Interviewer: What is the target?

Designer: A phage tail terminator-like protein from Pseudomonas, or possibly one domain of it. The binder is a nanobody.

Interviewer: The target sequence is MSQALIKRAFEAALEVYANDKALPVAYPGQAFERPSGMYLSCHAIPALTDSLTLEGDHRLYSGTFQINVIFPAGDGTGDGDEIAQELADHFPLNARFGAVGVQVMTPMSIVAPIITDGLISIPASFSYRLDTN
The starting nanobody is QVQLVESGGGLVQAGGSLRLSCAASGRTDDIFTMGWFRQAPGKERESVAAIVLRTGIAHYADSVKGRFTISRDNSKNTVYLQMNSLKPEDTAVYYCAASQGFPGFDASEYDYWGQGTQVTVSS

Structure prediction before any mutation:
Amino acid sequence: MSQALIKRAFEAALEVYANDKALPVAYPGQAFERPSGMYLSCHAIPALTDSLTLEGDHRLYSGTFQINVIFPAGDGTGDGDEIAQELADHFPLNARFGAVGVQVMTPMSIVAPIITDGLISIPASFSYRLDTN
Amino acid sequence: QVQLVESGGGLVQAGGSLRLSCAASGRTDDIFTMGWFRQAPGKERESVAAIVLRTGIAHYADSVKGRFTISRDNSKNTVYLQMNSLKPEDTAVYYCAASQGFPGFDASEYDYWGQGTQVTVSS
Repeated sequence: MSQALIKRAFEAALEVYANDKALPVAYPGQAFERPSGMYLSCHAIPALTDSLTLEGDHRLYSGTFQINVIFPAGDGTGDGDEIAQELADHFPLNARFGAVGVQVMTPMSIVAPIITDGLISIPASFSYRLDTN
Repeated sequence: QVQLVESGGGLVQAGGSLRLSCAASGRTDDIFTMGWFRQAPGKERESVAAIVLRTGIAHYADSVKGRFTISRDNSKNTVYLQMNSLKPEDTAVYYCAASQGFPGFDASEYDYWGQGTQVTVSS
């Protein structure tokens, strides 16, 4: 269940940011009505679970948390770029999240926008790690 | 390595206001979140408010929303809690806390704690 707890920790932190900015968030597996303006989506992408001990009583959970900043094409990307940078500040390298203490292992990477069906999506992601016994 | 010193507590009539301060000193470079907790006699310690230092984004317990405001002054390594429309049920020892992460409202995830300052709201 640690990957589920990790997902919830990052989603809870994203919700705090999104509420402050009055931005809707499309969470995986939840009903979402697409707004006419800017919104966010997010995904936790687990990697393989490892163990650092011979007994297998240690678990290393790792993966990527990706946030997409999604908005209508036609007015440039400046507002979207600003939100992506603020998200990078909200999820800084080395910060720990949730009661489980999952740690951000890379600075958030903001990559080239994707344009589909009149929407621009700016992908932003970071790697995470949680060690448990 | 991090010391937190609260000030601004005292006695106030219901409906009044107080402003608490928490000054951080020492090795503050890794502090990401600061917040306020309170504990009334015979009750568990509860979260009040927290602020992300880099962004200024704050969150509040439902019981204080609209009455309390947390703010920061990063040049002084200080956070403030402005408490308005105080009620007798706000009477508690108020603790400043700091974390290297985003602990939400979980007190067990805060790394550093102040000594506390008493707030008493008379009816």
Where is the site?

Designer: It spans the target's helical residues Ala13, Val16, Tyr17, Asp20, Glu86, Asp89 and His90, the loop at Pro92, and a strand from Asn94 to Phe97. Numbering is sequential along each chain, with no antibody scheme. The structures and effects discussed here are plausible but untested computed predictions. Each step is compared with the reference, the best design so far.

Interviewer: Would the binder's p.Phe32Glu + p.His59Tyr + p.Asp111Ser variant be predicted to bind better or worse?

Designer: Far worse, with no reliable predicted pose. In the reference, Phe32 in CDR1 rests on the target's Pro92, His59 in CDR2 grazes its Val16, and Asp111 in CDR3 makes no lasting contact. A charge may suit the proline poorly, but the blame can't be separated.

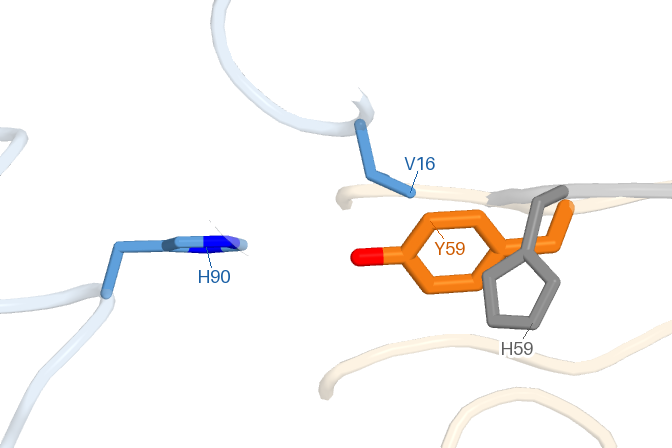
The p.His59Tyr substitution, overlaid on the earlier pose near target Val16 and His90, with the old side chain gray, the new one orange and target residues blue. The close-ups each come from a single predicted structure, whose polar contacts are dashed; the text follows the consensus of the predictions, so the two can differ.

Interviewer: Is p.Glu109Lys expected to be neutral for binding?

Designer: No, it's predicted to be very detrimental. Glu109 in CDR3 lies against the target's Ala99, and with lysine the binder has no dependable placement. The charge reversal may matter, though a contact with alanine doesn't explain why.

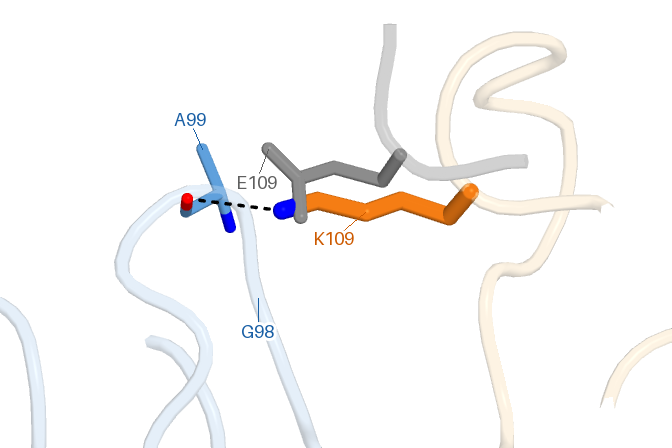
The p.Glu109Lys substitution beside target Gly98 and Ala99.

Interviewer: Can you tell me whether p.Gly101Phe improves or worsens predicted binding?

Designer: It's predicted to worsen it. The binder's Gly101, in CDR3, only brushes the target's Arg96, and the variant's pose is uncertain. A bulky ring probably doesn't fit so near the strand.

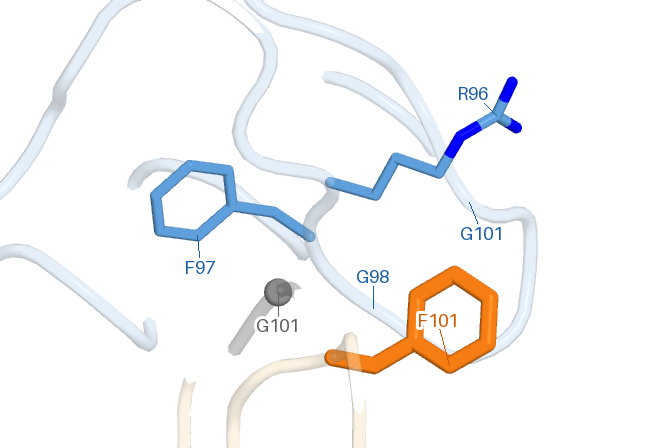
The p.Gly101Phe substitution with the target's Arg96, Phe97 and Gly98.

Interviewer: Will p.Glu109Ile let the binder engage the target more strongly in the model?

Designer: No, less strongly in the prediction, though the setback is smaller than with lysine. A nonpolar side chain might seem a match for the target's Ala99, yet no trustworthy pose emerges, so the cause is unclear.

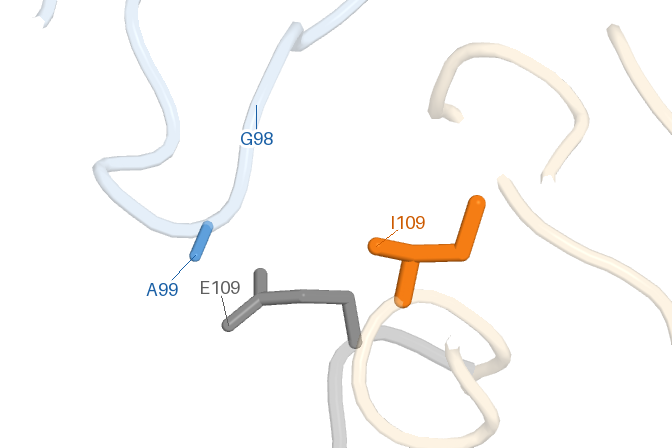
The p.Glu109Ile substitution beside target Gly98 and Ala99.

Interviewer: Would p.Arg54Trp be expected to hurt how this binder sticks?

Designer: Yes, it's predicted to hurt badly. Arg54 in CDR2 forms a salt bridge with the target's Asp89. Tryptophan is uncharged and more rigid, so it can't supply that pairing, which may be why the variant finds no convincing position.

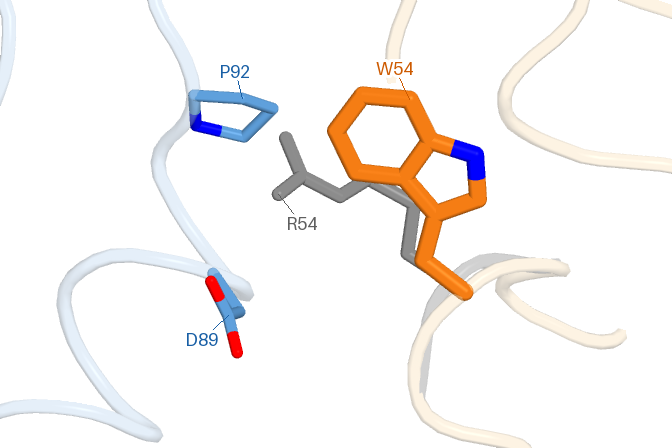
The p.Arg54Trp substitution, overlaid on the earlier pose near target Asp89 and Pro92.

Interviewer: Would the p.Asp106Ala variant be predicted to bind better or worse?

Designer: Neither; it's modelled as about the same. Asp106 in CDR3 just skims the target's Ala99, and alanine makes no consistent contact, so little seems at stake. The starting design remains the reference.

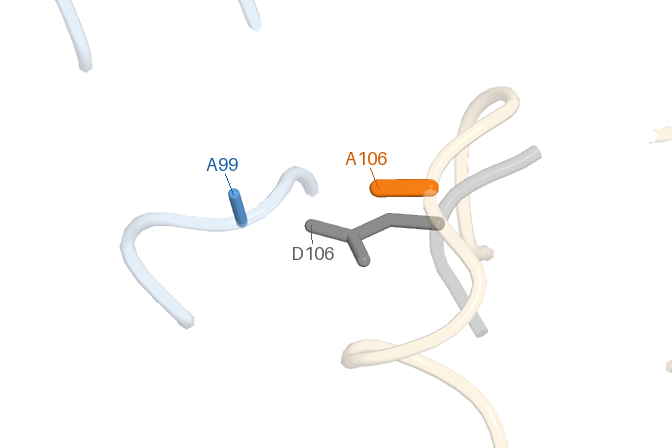
The p.Asp106Ala substitution near target Ala99.

Interviewer: Is p.Gly101Ser a neutral change for predicted binding?

Designer: No, it's predicted to be beneficial, and becomes the reference. Serine settles against the target's Arg96, which glycine only brushed. The binder's Phe32 also reaches target Ala95, and its Ile57 in CDR2 adds target Val16 and His90. This position seems to have room for a small side chain, though not a ring.

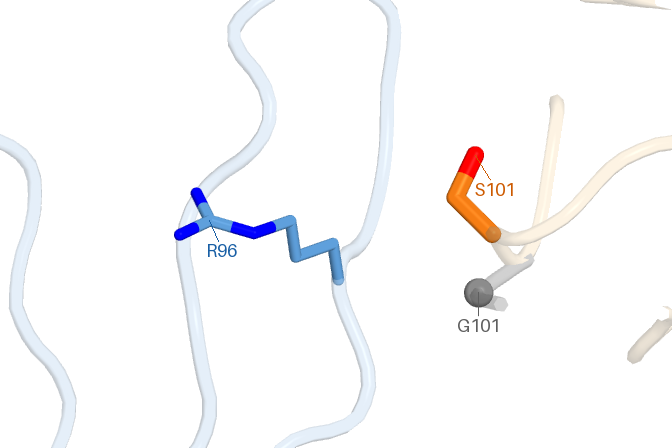
The p.Gly101Ser substitution beside target Arg96.

Interviewer: Does p.Ile57His + p.Phe105Ile + p.Glu109Leu improve or worsen modelled binding?

Designer: It's predicted to worsen it greatly, leaving the pose unresolved. In the reference, Ile57 covers the target's Val16, Tyr17, Asp20 and His90, while Phe105 in CDR3 leans on that same Val16. Glu109 hydrogen-bonds to the backbone of target Ala99, which leucine's side chain can't do. Any of these changes could be responsible.

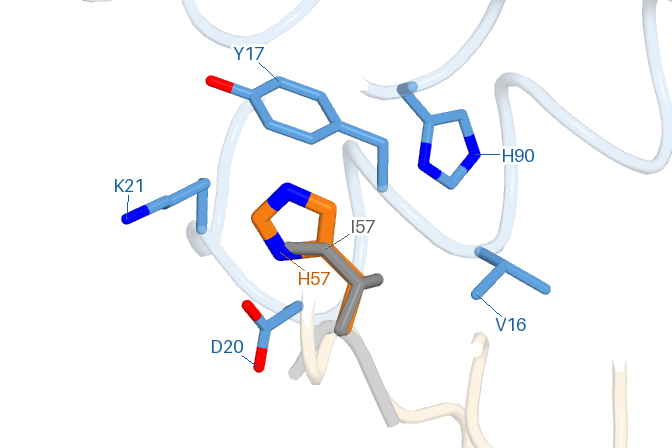
The p.Ile57His substitution among target Val16, Tyr17, Asp20, Lys21 and His90.

Interviewer: Will p.Phe102Ile give stronger predicted engagement?

Designer: Yes, much stronger in the model, and it's the new reference. Phe102 in CDR3 touches the target's Ala13, Val16, His90 and Phe97, with backbone hydrogen bonds to Arg96 and Gly98. Isoleucine keeps His90, Phe97 and the Arg96 bond, gives up the rest, and gains Pro92 and Ala95.

Elsewhere, the binder's Phe32 picks up target Asn94, Arg54 packs against target Asp89, and Thr55 meets target His90. Its Ile57 leaves target Val16 and His90, and His59 also leaves Val16. The compact, branched side chain probably lets the binder sit more snugly toward the loop and strand.

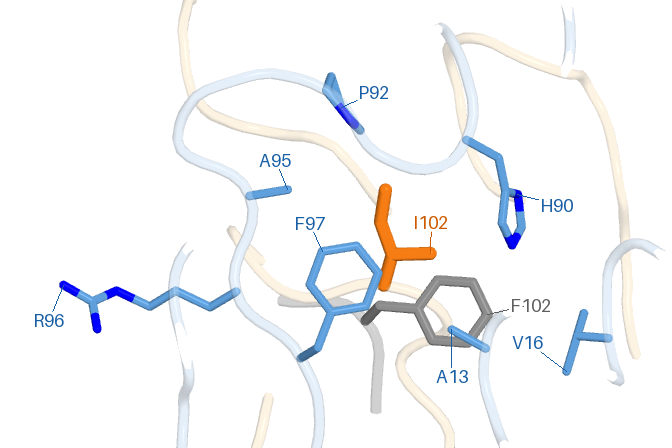
The p.Phe102Ile substitution among target Ala13, Val16, His90, Pro92, Ala95 and Phe97.

Interviewer: Would p.Phe32Lys hurt predicted binding?

Designer: Yes, it's predicted to hurt severely. Phe32 spreads over the target's Pro92, Asn94 and Ala95, whereas lysine holds no stable contact and the binder shifts. Its Arg54 and Thr55 lose packing around target Asp89 and His90. New contacts, including a hydrogen bond from Arg54 to the Asp89 backbone, don't compensate. A flexible, charged chain seems a poor stand-in for a flat ring.

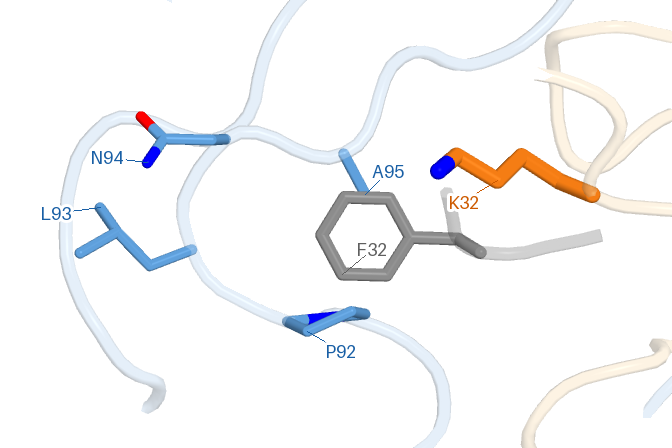
The p.Phe32Lys substitution by target Pro92, Leu93, Asn94 and Ala95.

Interviewer: Would the p.Pro103Ser variant be expected to bind better or worse?

Designer: Far worse in the prediction, with no credible pose. Pro103 in CDR3 sits against the target's Val16. Serine is polar and leaves the backbone freer, so it may cost both nonpolar contact and loop shape.

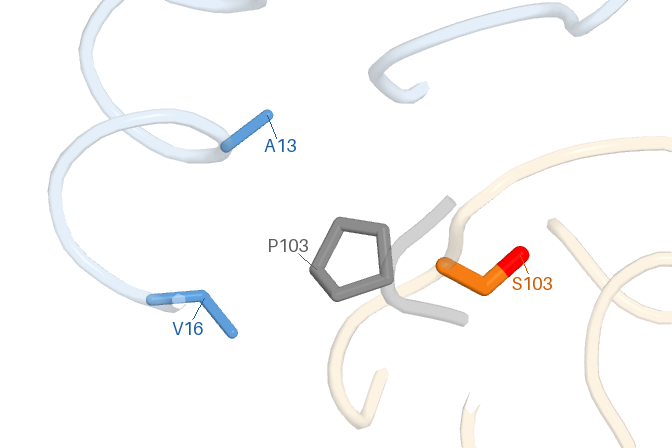
The p.Pro103Ser substitution near target Ala13 and Val16.

Interviewer: Is p.Ile102Val neutral as far as modelled binding goes?

Designer: Yes, it's predicted to be neutral, and isoleucine stays. Valine drops the target's Pro92 and Ala95 but keeps His90, Phe97 and the backbone bond to Arg96. That suggests compact branching matters more than those extra contacts.

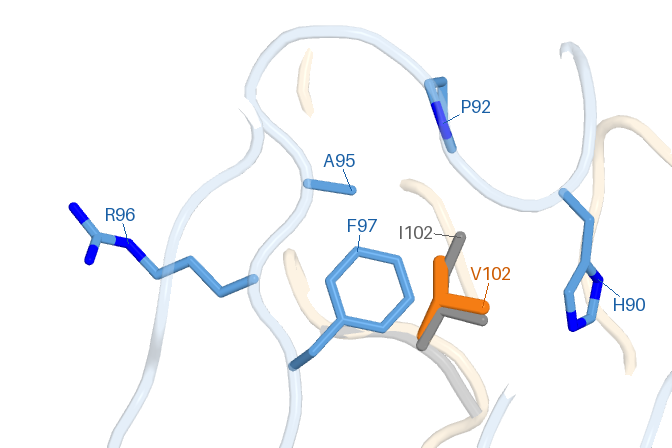
The p.Ile102Val substitution among target His90, Pro92, Ala95, Arg96 and Phe97.

Interviewer: Can you tell me whether p.Asp30Leu + p.Thr55Leu + p.Glu109Ser improves or worsens predicted binding?

Designer: It's predicted to improve it, and all three enter the reference. In CDR1, Leu30 rests on the target's Asn94, which aspartate only grazed. In CDR2, Leu55 keeps threonine's contacts with target Asp89 and His90 and extends to Tyr17 and Glu86. Position 109 has no persistent contact just before or after this step. The added packing plausibly helps, but no single substitution can take the credit.

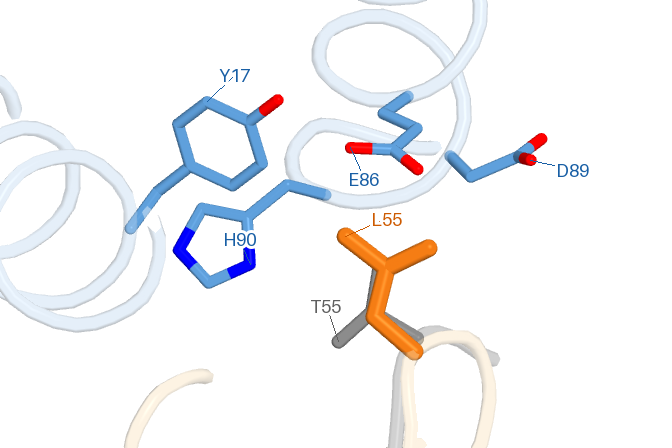
The p.Thr55Leu substitution among target Tyr17, Glu86, Asp89 and His90.

Interviewer: Will p.Phe32Leu let the binder engage more strongly in the model?

Designer: No, it's predicted to engage far less strongly. Leucine keeps the target's Pro92 but misses Asn94 and Ala95. The binder's Leu30 also loses Asn94, and its Arg54 and Leu55 lose packing on target Asp89. Being hydrophobic apparently isn't enough; the ring's breadth may seat the neighbouring residues too.

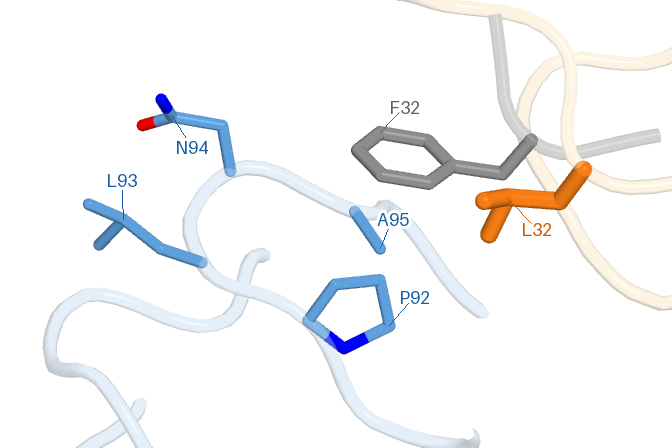
The p.Phe32Leu substitution by target Pro92, Leu93, Asn94 and Ala95.

Interviewer: Would p.Leu55Arg be expected to hurt how the binder sticks?

Designer: Yes, it's predicted to hurt a great deal. Arginine makes a salt bridge with the target's Glu86 and still touches His90, but abandons Tyr17 and Asp89 and comes close to the positive Lys21. Repulsion and lost packing probably outweigh the new ion pair.

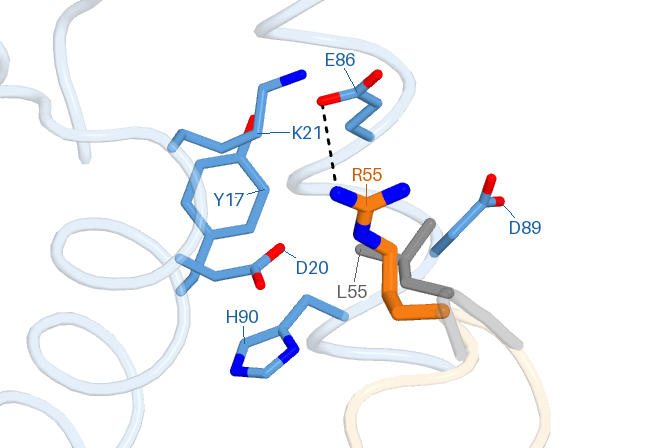
The p.Leu55Arg substitution among target Tyr17, Lys21, Glu86, Asp89 and His90.

Interviewer: Would the p.Phe32Tyr + p.Gln100Glu + p.Ser101Gly variant be predicted to bind better or worse?

Designer: Far worse, and the model can't place it reliably. Tyrosine adds a hydroxyl to the ring covering the target's Pro92, Asn94 and Ala95. Gln100 in CDR3 hydrogen-bonds to the backbone of target Asn94 and to both the backbone and side chain of Arg96; glutamate lacks its side-chain donor. Glycine undoes the earlier serine substitution, though serine now only skims Arg96. Their separate effects are unknown.

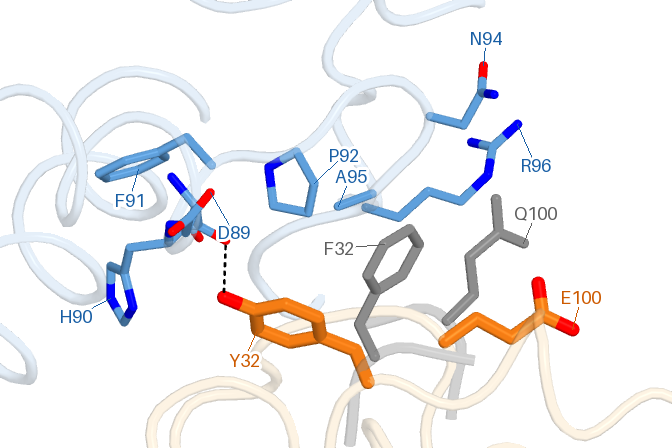
The p.Phe32Tyr and p.Gln100Glu substitutions near target Pro92, Asn94, Ala95 and Arg96.

Interviewer: Which design is best overall?

Designer: The one carrying p.Asp30Leu + p.Thr55Leu + p.Gly101Ser + p.Phe102Ile + p.Glu109Ser. It's predicted to bind far better than the start, with a confidently modelled interface.
Its sequence is QVQLVESGGGLVQAGGSLRLSCAASGRTDLIFTMGWFRQAPGKERESVAAIVLRLGIAHYADSVKGRFTISRDNSKNTVYLQMNSLKPEDTAVYYCAASQSIPGFDASSYDYWGQGTQVTVSS

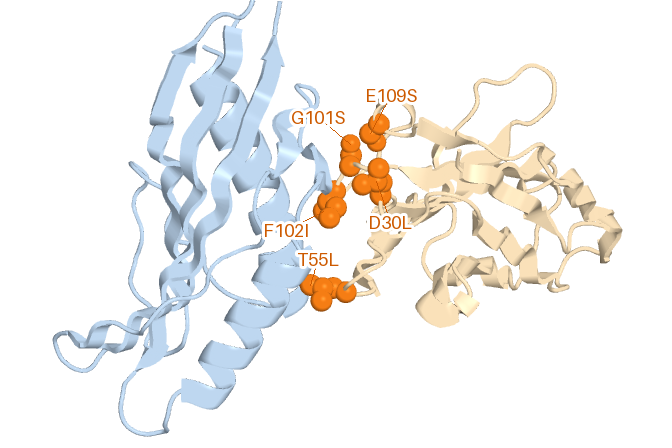
The whole final complex, with the target pale blue, the binder pale orange and side chains that differ from the start as orange spheres.

Interviewer: What does this target want from a binder?

Designer: Along the target's loop and strand, the predictions favor phenylalanine at binder position 32, over Pro92, Asn94 and Ala95, and a compact branched residue, isoleucine or valine, at 102, against His90 and Phe97. They favor a small serine at 101. The best design also has Leu30 and the hydrogen-bonding Gln100 beside the strand, though neither is tested alone.

On the helices, the predictions favor binder Arg54 by target Asp89 and Pro103 against target Val16. The binder's Leu55, Ile57 and Phe105 supply further nonpolar packing, with less certain individual contributions.

They disfavor lysine or leucine at binder position 32, tryptophan at 54, arginine at 55, phenylalanine at 101 or 102, and serine at 103. Lysine and isoleucine at 109 also fare poorly, at least in the starting design. Overall, the predictions favor side chains that fit this surface closely over extra bulk or an added salt bridge that costs packing.